The target is the UPF0122 protein FN1394 from Fusobacterium nucleatum subsp. nucleatum.

Target sequence: MILDEFVEIANLLEIYSSLLSEKQKEYLEDHFENDLSLSEIAKNNNVSRQAIYDNIKRGVALLYDYEDKLKFYQMKKNIRKELVDLKEDFTKENLEKIIENLL

Starting antibody Fv, numbered sequentially along each chain: VH: EVQLVQSGAEVKKPGSSVKVSCKASGGTFRHYADSWVRQAPGQGLEWMGGIVPAYGAANYAQKFQGRVTITADESTSTAYMELSSLRSEDTAVYYCARMSYFTAGIWIWGQGTLVTVSS VL: NFMLTQPHSVSESPGKTVTISCTRSSGSIGDYYVYWYQQRPGSAPTTVIYRNNKRPSGVPDRFSGSIDSSSNSASLTISGLKTEDEADYYCQSAGDGEAALVFGGGTKLTVL

Folding the sequences together gives this model.
Amino acid sequence: MILDEFVEIANLLEIYSSLLSEKQKEYLEDHFENDLSLSEIAKNNNVSRQAIYDNIKRGVALLYDYEDKLKFYQMKKNIRKELVDLKEDFTKENLEKIIENLL
Amino acid sequence: EVQLVQSGAEVKKPGSSVKVSCKASGGTFRHYADSWVRQAPGQGLEWMGGIVPAYGAANYAQKFQGRVTITADESTSTAYMELSSLRSEDTAVYYCARMSYFTAGIWIWGQGTLVTVSS
Amino acid sequence: NFMLTQPHSVSESPGKTVTISCTRSSGSIGDYYVYWYQQRPGSAPTTVIYRNNKRPSGVPDRFSGSIDSSSNSASLTISGLKTEDEADYYCQSAGDGEAALVFGGGTKLTVL
């Protein structure tokens, strides 16, 4: 099992970005979606690298807190797995099982 | 599965230096930090410093500032910790650890390297 | 700068529950994640709790972590104690700056 913090945070950001402050959303998107280094973000915003790092850490904590409460990412992963499995054994019974699990 | 494998035990004289290596195997991570933590016999865990290899940014505990140098070679997945001007109180087990960069905690520990400083 | 204070030792009988505290001296415990490490004698530490209350794969569900904002502390709780749980336990939070960590002083758990 490999821990991939970058990919996990990027997925959470896609789901929950509208719940973040405008500044936190901007910094997180710059880093996780637009591949800017913390130094580049700091330069672009005329703040210290440490300020960017601190802001991103707090934004990441918020994303994990939202997921702990709402579990939308876990739900998406579970549904995707069930649909992938359905592709490999496509029957009405297997489709009905997926529909039932969503209730 | 990622593993951290450290170089072997060392016996050093006071005033000398030691350089401990820490090689990661079994995975790639884009954003991580390597941390160095030591433990003197019968004592607790003491953070020495860490590095973010992708940025080359090293940060050191004030106690070790000027005596410790932490480096990383991303191409070989290896981090290094060098401690200079060794004293007998530097006798300890030295751990490397891989930490989650944005949540600031350790998820993998190396096996430890015993460094003994004696005349 | 801050400290994380743990009791020096705790003990409890097999089958019982123990709670190890980790109190932050300044700033809010809830602003950064708390990790917990188990160290058996002669071994490297291992992570038993990450991000306050999550368990890595392979860690039994009798290990749990919590945060209490009112006492500015984190807690590690081990229920159904087993003799194999006898170890030193360390809490840890983020320090100042990149890659910086602050450890608690450690707690020796004895299972009688």

All structures and binding effects described here were predicted by computation, not measured in a laboratory.

## Step 1: Position 101

Heavy-chain Tyr101→Leu replaced a ring that touched target Leu38 and Tyr53 and hydrogen-bonded to Arg49. Predicted binding afterward was about the same, and the starting design was retained. Leucine kept the packing and backbone hydrogen bond with target Tyr53, suggesting that the ring was dispensable.

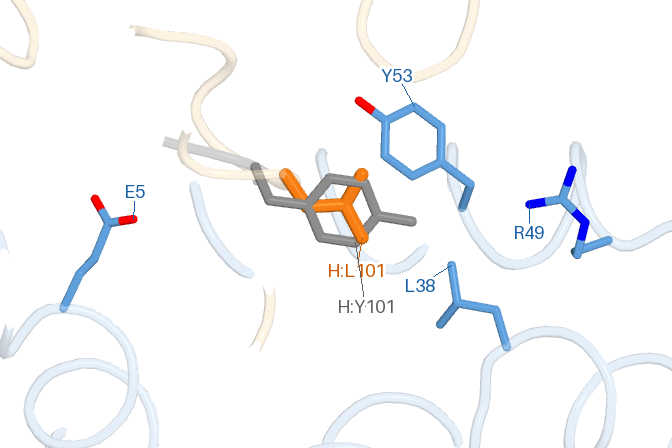
Heavy-chain Tyr101→Leu, with the old side chain gray, the new one orange, and target Leu38, Arg49 and Tyr53 blue. These views use one predicted model apiece and draw its polar contacts as dashes; the text counts only contacts that most of the models share.

## Step 2: Positions 100, 104 and 98

Heavy-chain Ser100→Asp and Ala104→Gly accompanied light-chain Glu98→Trp. The serine had grazed target Glu5, the alanine had no steady contact, and the glutamate had salt-bridged target Arg49 and touched Tyr53. The model expected essentially unaltered binding, and none was kept. In a shifted pose, tryptophan touched Tyr53 without the salt bridge, and aspartate approached the like-charged Glu5. Why these liabilities cost so little was unclear.

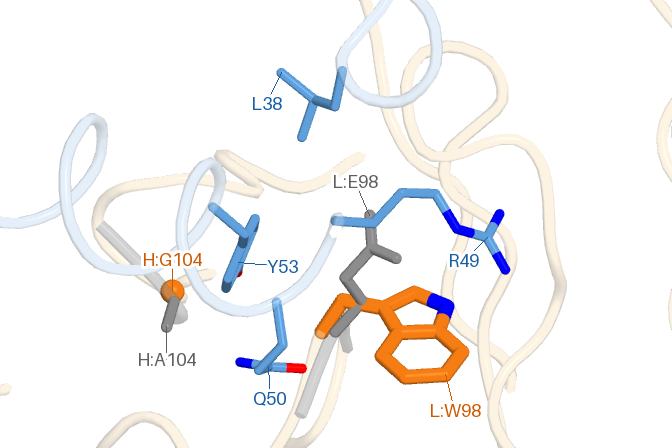
Light-chain Glu98→Trp and heavy-chain Ala104→Gly, with target Arg49 and Tyr53.

## Step 3: Positions 29 and 102

Heavy-chain Phe29→Val and Phe102→Tyr changed one ring lying against target Leu3 and another surrounded by target Ile9, His31, Phe32, Tyr53, Ile56 and Val60. Against the best design so far, predicted binding was far weaker, and both were discarded. No reliable pose emerged. That largely nonpolar pocket may have resisted a hydroxyl, though neither mutation was tested alone.

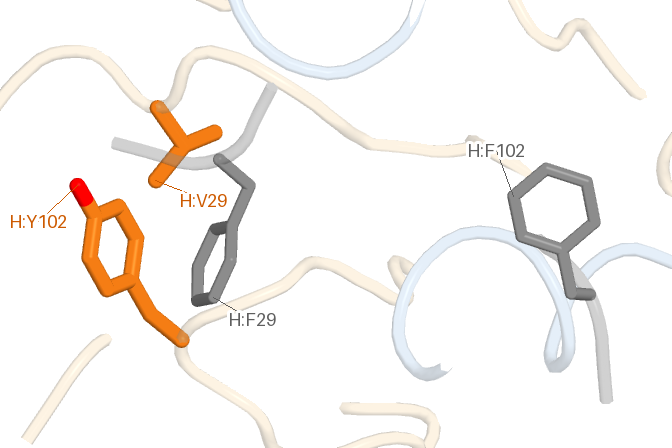
Heavy-chain Phe102→Tyr and Phe29→Val, with the old binder overlaid on the new pose.

## Step 4: Positions 55 and 98

Heavy-chain Tyr55→Asn and light-chain Glu98→Gln altered two partners of target Arg49, one packing and one charged. Computed affinity turned out lower, and the pair was dropped. The binder sat differently, with neither new residue in steady contact, so the grip on Arg49 had probably helped orient it.

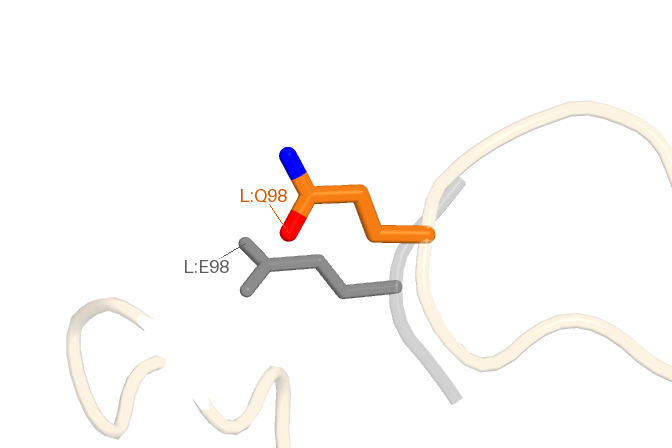
Light-chain Glu98→Gln, with the old binder overlaid on the new pose.

## Step 5: Positions 102 and 98

Heavy-chain Phe102→Lys replaced the pocket's ring, while light-chain Glu98→Asp shortened the acid paired with target Arg49. Carrying both, the binder was severely impaired in predicted binding and was set aside. It could not be placed confidently. The cost of burying a charge was a plausible cause, although the shorter acid may have contributed.

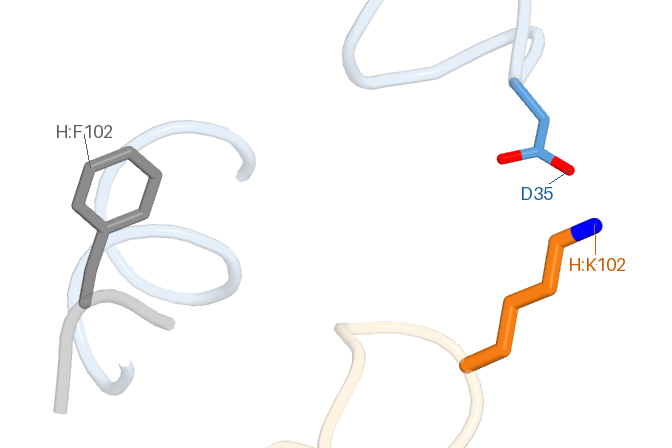
Heavy-chain Phe102→Lys and target Asp35, with the old binder overlaid on the new pose.

## Step 6: Positions 101, 30 and 98

Heavy-chain Tyr101→Leu joined light-chain Gly30→Arg and Glu98→Trp. The tyrosine and glutamate had both engaged target Arg49 and Tyr53, while the glycine had no steady partner. For this variant, modelled affinity declined, and nothing was kept. Tryptophan lay against target Arg49, Gln50 and Tyr53, but both polar links to Arg49 disappeared, and the new arginine neared target Lys69. Lost attraction and added repulsion could each have mattered.

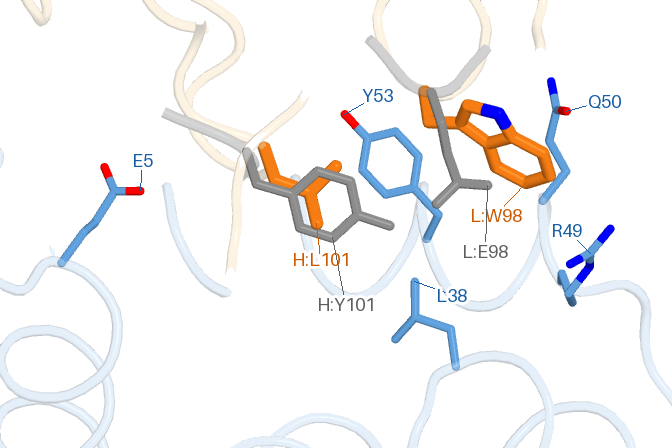
Light-chain Glu98→Trp and heavy-chain Tyr101→Leu, with target Arg49, Gln50 and Tyr53.

## Step 7: Position 55

Heavy-chain Tyr55→Asp replaced a ring resting on target Arg49. Predicted binding after this mutation was stronger, making it the best design so far. The pose shifted, and aspartate formed a salt bridge with Arg49 and hydrogen bonds to the side chain and backbone of target Ser39. A small acid apparently suited this polar, positive patch better than a ring.

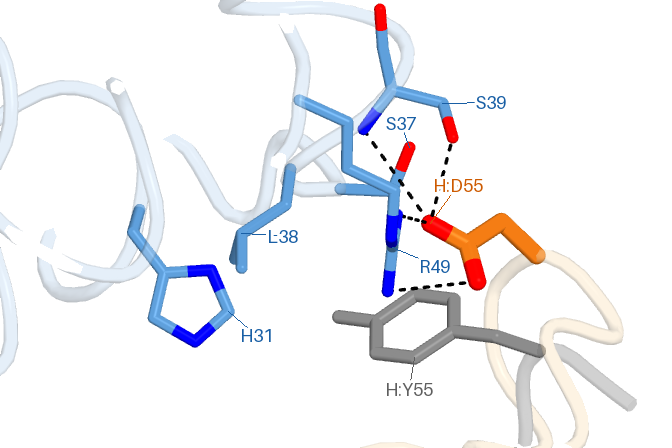
Heavy-chain Tyr55→Asp, with target Ser37, Leu38, Ser39 and Arg49.

## Step 8: Positions 101, 104 and 107

Heavy-chain Tyr101→Pro, Ala104→Gly and Trp107→Met came together. The tyrosine had contacted target Leu38, Arg49 and Tyr53, the alanine nothing steadily, and the tryptophan target Leu3. The model expected slightly improved binding, and all three were carried forward. Proline preserved the backbone hydrogen bond to Tyr53, glycine made no steady contact, and methionine met target Ile2. The loop may have settled more comfortably, but no single mutation could be credited.

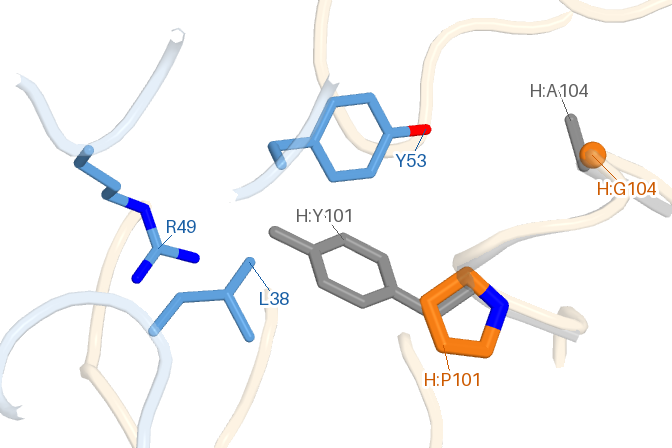
Heavy-chain Tyr101→Pro and Ala104→Gly, with target Leu38, Arg49 and Tyr53.

## Step 9: Positions 55 and 102

Heavy-chain Asp55→Ile and Phe102→Ala removed the acid bonded to target Ser37, Leu38, Ser39 and Arg49, along with the pocket's ring. Compared with the best design so far, predicted binding was far weaker, and both were rejected. No dependable pose remained, plausibly because two anchors were lost at once.

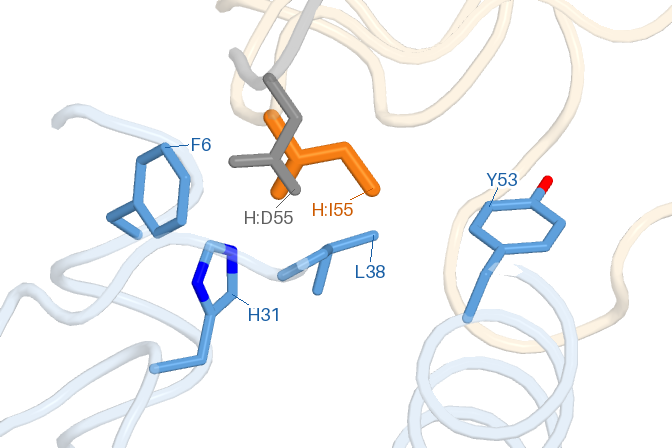
Heavy-chain Asp55→Ile and target Phe6, His31, Leu38 and Tyr53, with the old binder overlaid on the new pose.

## Step 10: Position 98

Light-chain Glu98→Trp, now alone, replaced the acid contacting target Arg49 and Tyr53. Computed affinity turned out lower, so glutamate stayed. Tryptophan's packing against target Leu38 and Tyr53 apparently did not repay the lost salt bridge. The different background and accompanying mutations may have masked this cost in step 2.

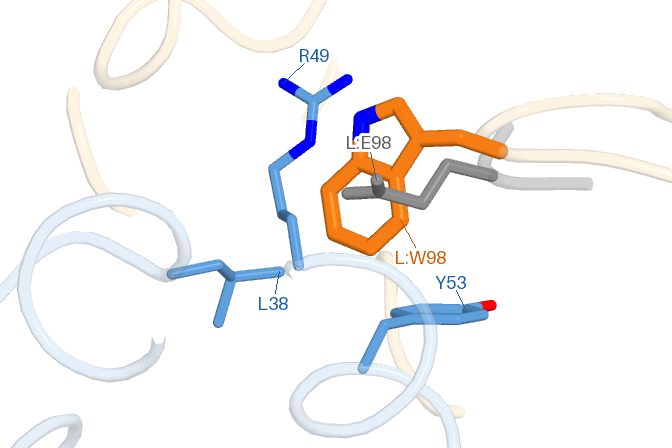
Light-chain Glu98→Trp, with target Leu38, Arg49 and Tyr53.

## Step 11: Positions 55, 50 and 56

Heavy-chain Asp55→Ala, at the target's Ser39 and Arg49 patch, accompanied light-chain Tyr50→Trp and Pro56→Lys. The tyrosine had touched target Ile2, and the proline had grazed target Met1. Carrying these, the binder was impaired in predicted binding and was dropped. In a shifted pose, alanine only brushed Arg49, tryptophan met target Glu5 and Tyr64, and lysine found no steady partner. Losing the aspartate's bonds was a likely, though unisolated, cause.

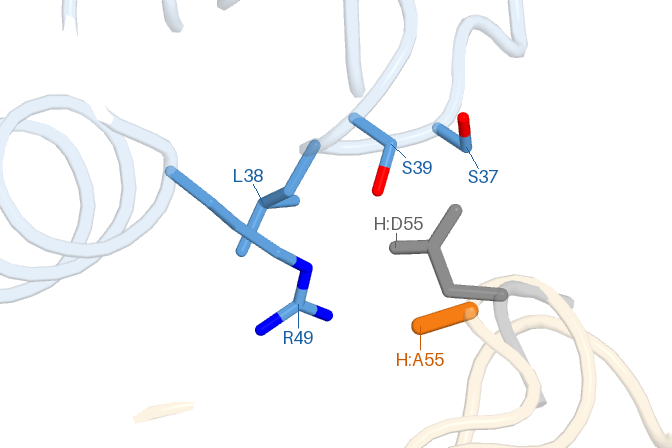
Heavy-chain Asp55→Ala, with target Ser37, Ser39 and Arg49.

## Step 12: Positions 100 and 107

Heavy-chain Ser100→Asn and Met107→Ile changed a hydrogen-bond partner of target Glu5 and a packing partner of target Ile2. For this variant, modelled affinity declined, and neither was kept. Asparagine still bonded to Glu5, and isoleucine touched target Leu3, Glu5 and Phe6. However, the pose shifted, breaking the salt bridge between heavy-chain Arg30 and target Asp35 and hydrogen bonds from heavy-chain Tyr32. Those losses may have outweighed the new contacts.

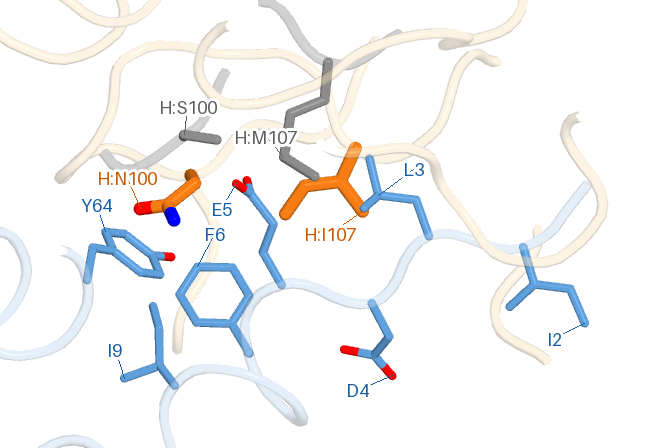
Heavy-chain Met107→Ile and Ser100→Asn, with target Ile2, Leu3, Glu5 and Phe6.

## Step 13: Position 57

Light-chain Ser57→Ile enlarged a residue that scarcely reached target Met1. Predicted binding afterward was about the same, and serine remained. Isoleucine rested against Met1, but packing on a presumably mobile chain end seemed to be worth little.

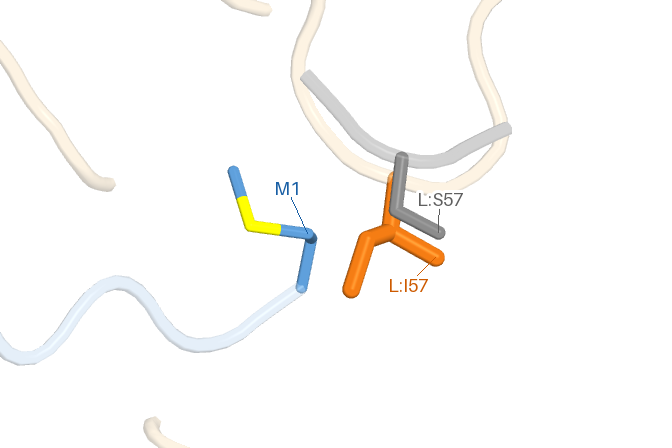
Light-chain Ser57→Ile, with target Met1.

## Step 14: Positions 52 and 99

Heavy-chain Val52→Asp and Met99→Gly replaced a valine grazing target Arg49 and a methionine without steady target contact. The model expected improved binding, and this became the best design so far. Aspartate added another salt bridge to Arg49, while glycine stayed out of contact. The new charge pair was the likelier explanation, although glycine could have affected loop shape.

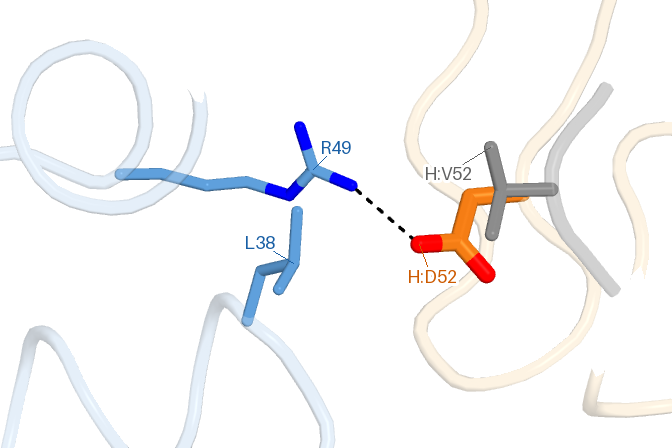
Heavy-chain Val52→Asp, with target Leu38 and Arg49.

## Step 15: Position 102

Heavy-chain Phe102→Gln replaced the ring now enclosed by target His31, Phe32, Leu38, Tyr53, Ile56, Lys57 and Val60. Against the best design so far, predicted binding was weaker, so phenylalanine stayed. Glutamine reached only the last three of these residues, suggesting that a slimmer, polar side chain left the pocket poorly filled.

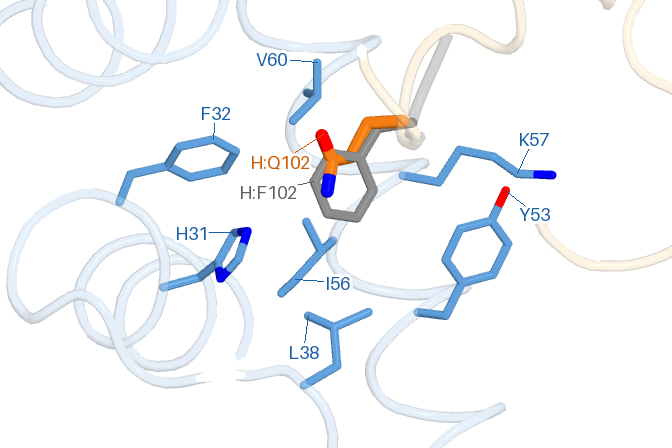
Heavy-chain Phe102→Gln, with target His31, Phe32, Tyr53, Ile56 and Val60.

## Step 16: Position 31

Heavy-chain His31→Asp replaced a ring that touched target Phe6 and hydrogen-bonded to target Asp35. Computed affinity turned out far lower, and the mutation was rejected. In the shifted pose, aspartate merely grazed target Met1, and heavy-chain Arg30 lost its bonds to Asp35. Repulsion between the two acids probably displaced the loop.

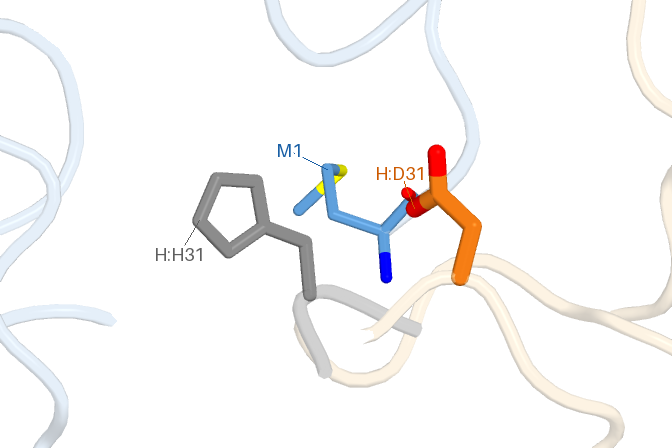
Heavy-chain His31→Asp and target Met1, with the old binder overlaid on the new pose.

## Step 17: Position 103

Heavy-chain Thr103→Phe enlarged a residue lying against target Tyr64. Carrying it, the binder was slightly impaired in predicted binding, and threonine was retained. The ring touched target Val60, Ala61 and Tyr64, but heavy-chain Phe102 lost contact with target Leu38 and Val60. The added bulk may have crowded its neighbor.

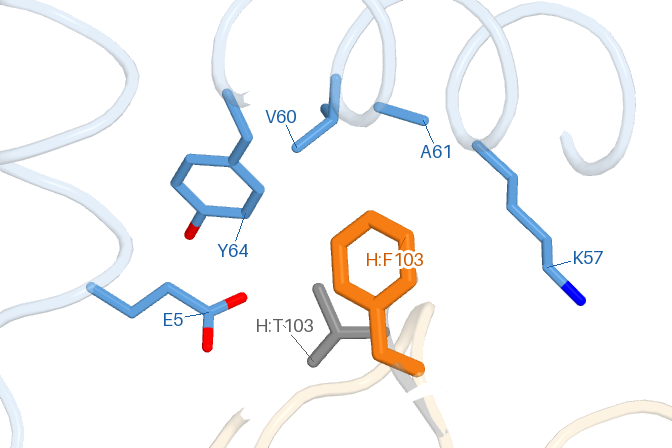
Heavy-chain Thr103→Phe, with target Val60, Ala61 and Tyr64.

## Step 18: Positions 31, 101 and 98

Heavy-chain His31→Ser and Pro101→Leu joined light-chain Glu98→Ile, changing partners of target Asp35, Tyr53 and Arg49, respectively. For this variant, modelled affinity declined, and none was kept. Serine hydrogen-bonded to target His31 instead, leucine preserved the backbone bond to Tyr53, and isoleucine only packed against Arg49 and Tyr53. The lost polar bonds to Asp35 and Arg49 may both have contributed.

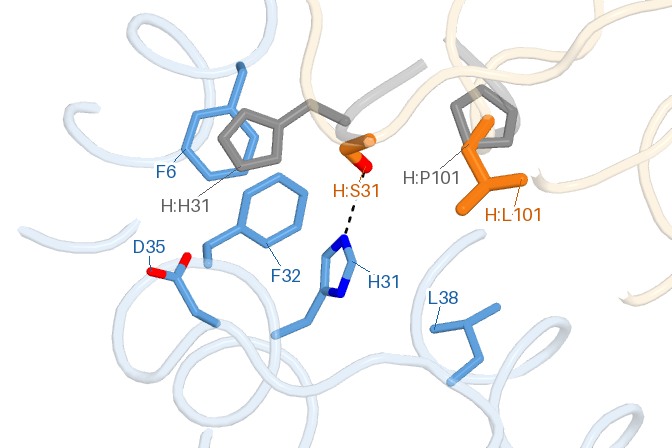
Heavy-chain His31→Ser and Pro101→Leu, with target Phe6, His31, Asp35 and Leu38.

## Step 19: Positions 32, 55 and 102

Heavy-chain Tyr32→Ile, Asp55→Trp and Phe102→Arg were combined. The tyrosine had touched target Ile2 and bonded to the backbone of Glu5 and Phe6, the aspartate had held target Ser39 and Arg49, and the phenylalanine had filled the pocket. Predicted binding afterward was far weaker, and all were discarded. No trustworthy pose emerged, plausibly because three contact regions were disturbed together.

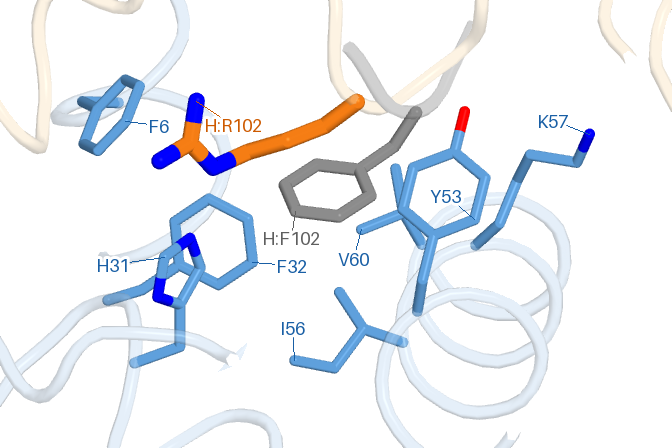
Heavy-chain Phe102→Arg, with target His31, Phe32, Tyr53, Ile56 and Val60.

## The resulting design

The best design overall came from step 14 and was predicted to bind far better than the start, with a confidently modelled interface. It carried heavy-chain Val52→Asp, Tyr55→Asp, Met99→Gly, Tyr101→Pro, Ala104→Gly and Trp107→Met.

Final sequence: VH: EVQLVQSGAEVKKPGSSVKVSCKASGGTFRHYADSWVRQAPGQGLEWMGGIDPADGAANYAQKFQGRVTITADESTSTAYMELSSLRSEDTAVYYCARGSPFTGGIMIWGQGTLVTVSS VL: NFMLTQPHSVSESPGKTVTISCTRSSGSIGDYYVYWYQQRPGSAPTTVIYRNNKRPSGVPDRFSGSIDSSSNSASLTISGLKTEDEADYYCQSAGDGEAALVFGGGTKLTVL

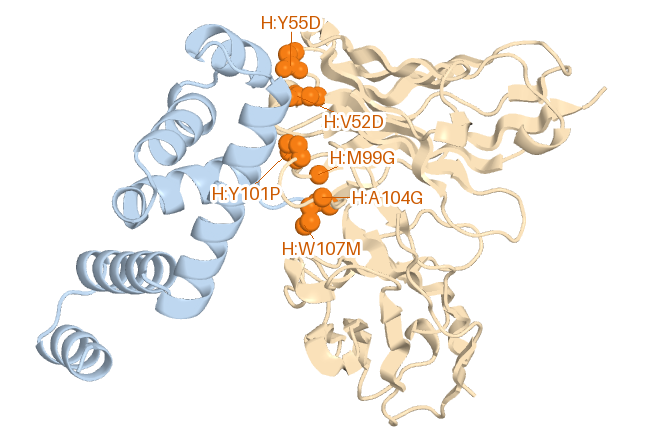
The whole final complex, with the target pale blue, the binder pale orange and side chains that differ from the start as orange spheres.

## What the predictions favored

The predictions favored phenylalanine at heavy-chain 102, filling the pocket around target Phe32, Tyr53, Ile56 and Val60. They also favored acids around target Arg49, supplied by heavy-chain Asp52 and Asp55 and light-chain Glu98, with Asp55 also bonding to target Ser39. Target Asp35 was best met by the basic and hydrogen-bonding side chains of heavy-chain Arg30 and His31. Heavy-chain 101 was more permissive, since tyrosine, leucine and proline all preserved its backbone bond to target Tyr53.

The predictions argued against polar, charged or small replacements in the pocket, an acid at heavy-chain 31, and trading the salt bridges to target Arg49 for nonpolar packing. Extra bulk at heavy-chain 103 or beside target Met1 brought no predicted gain.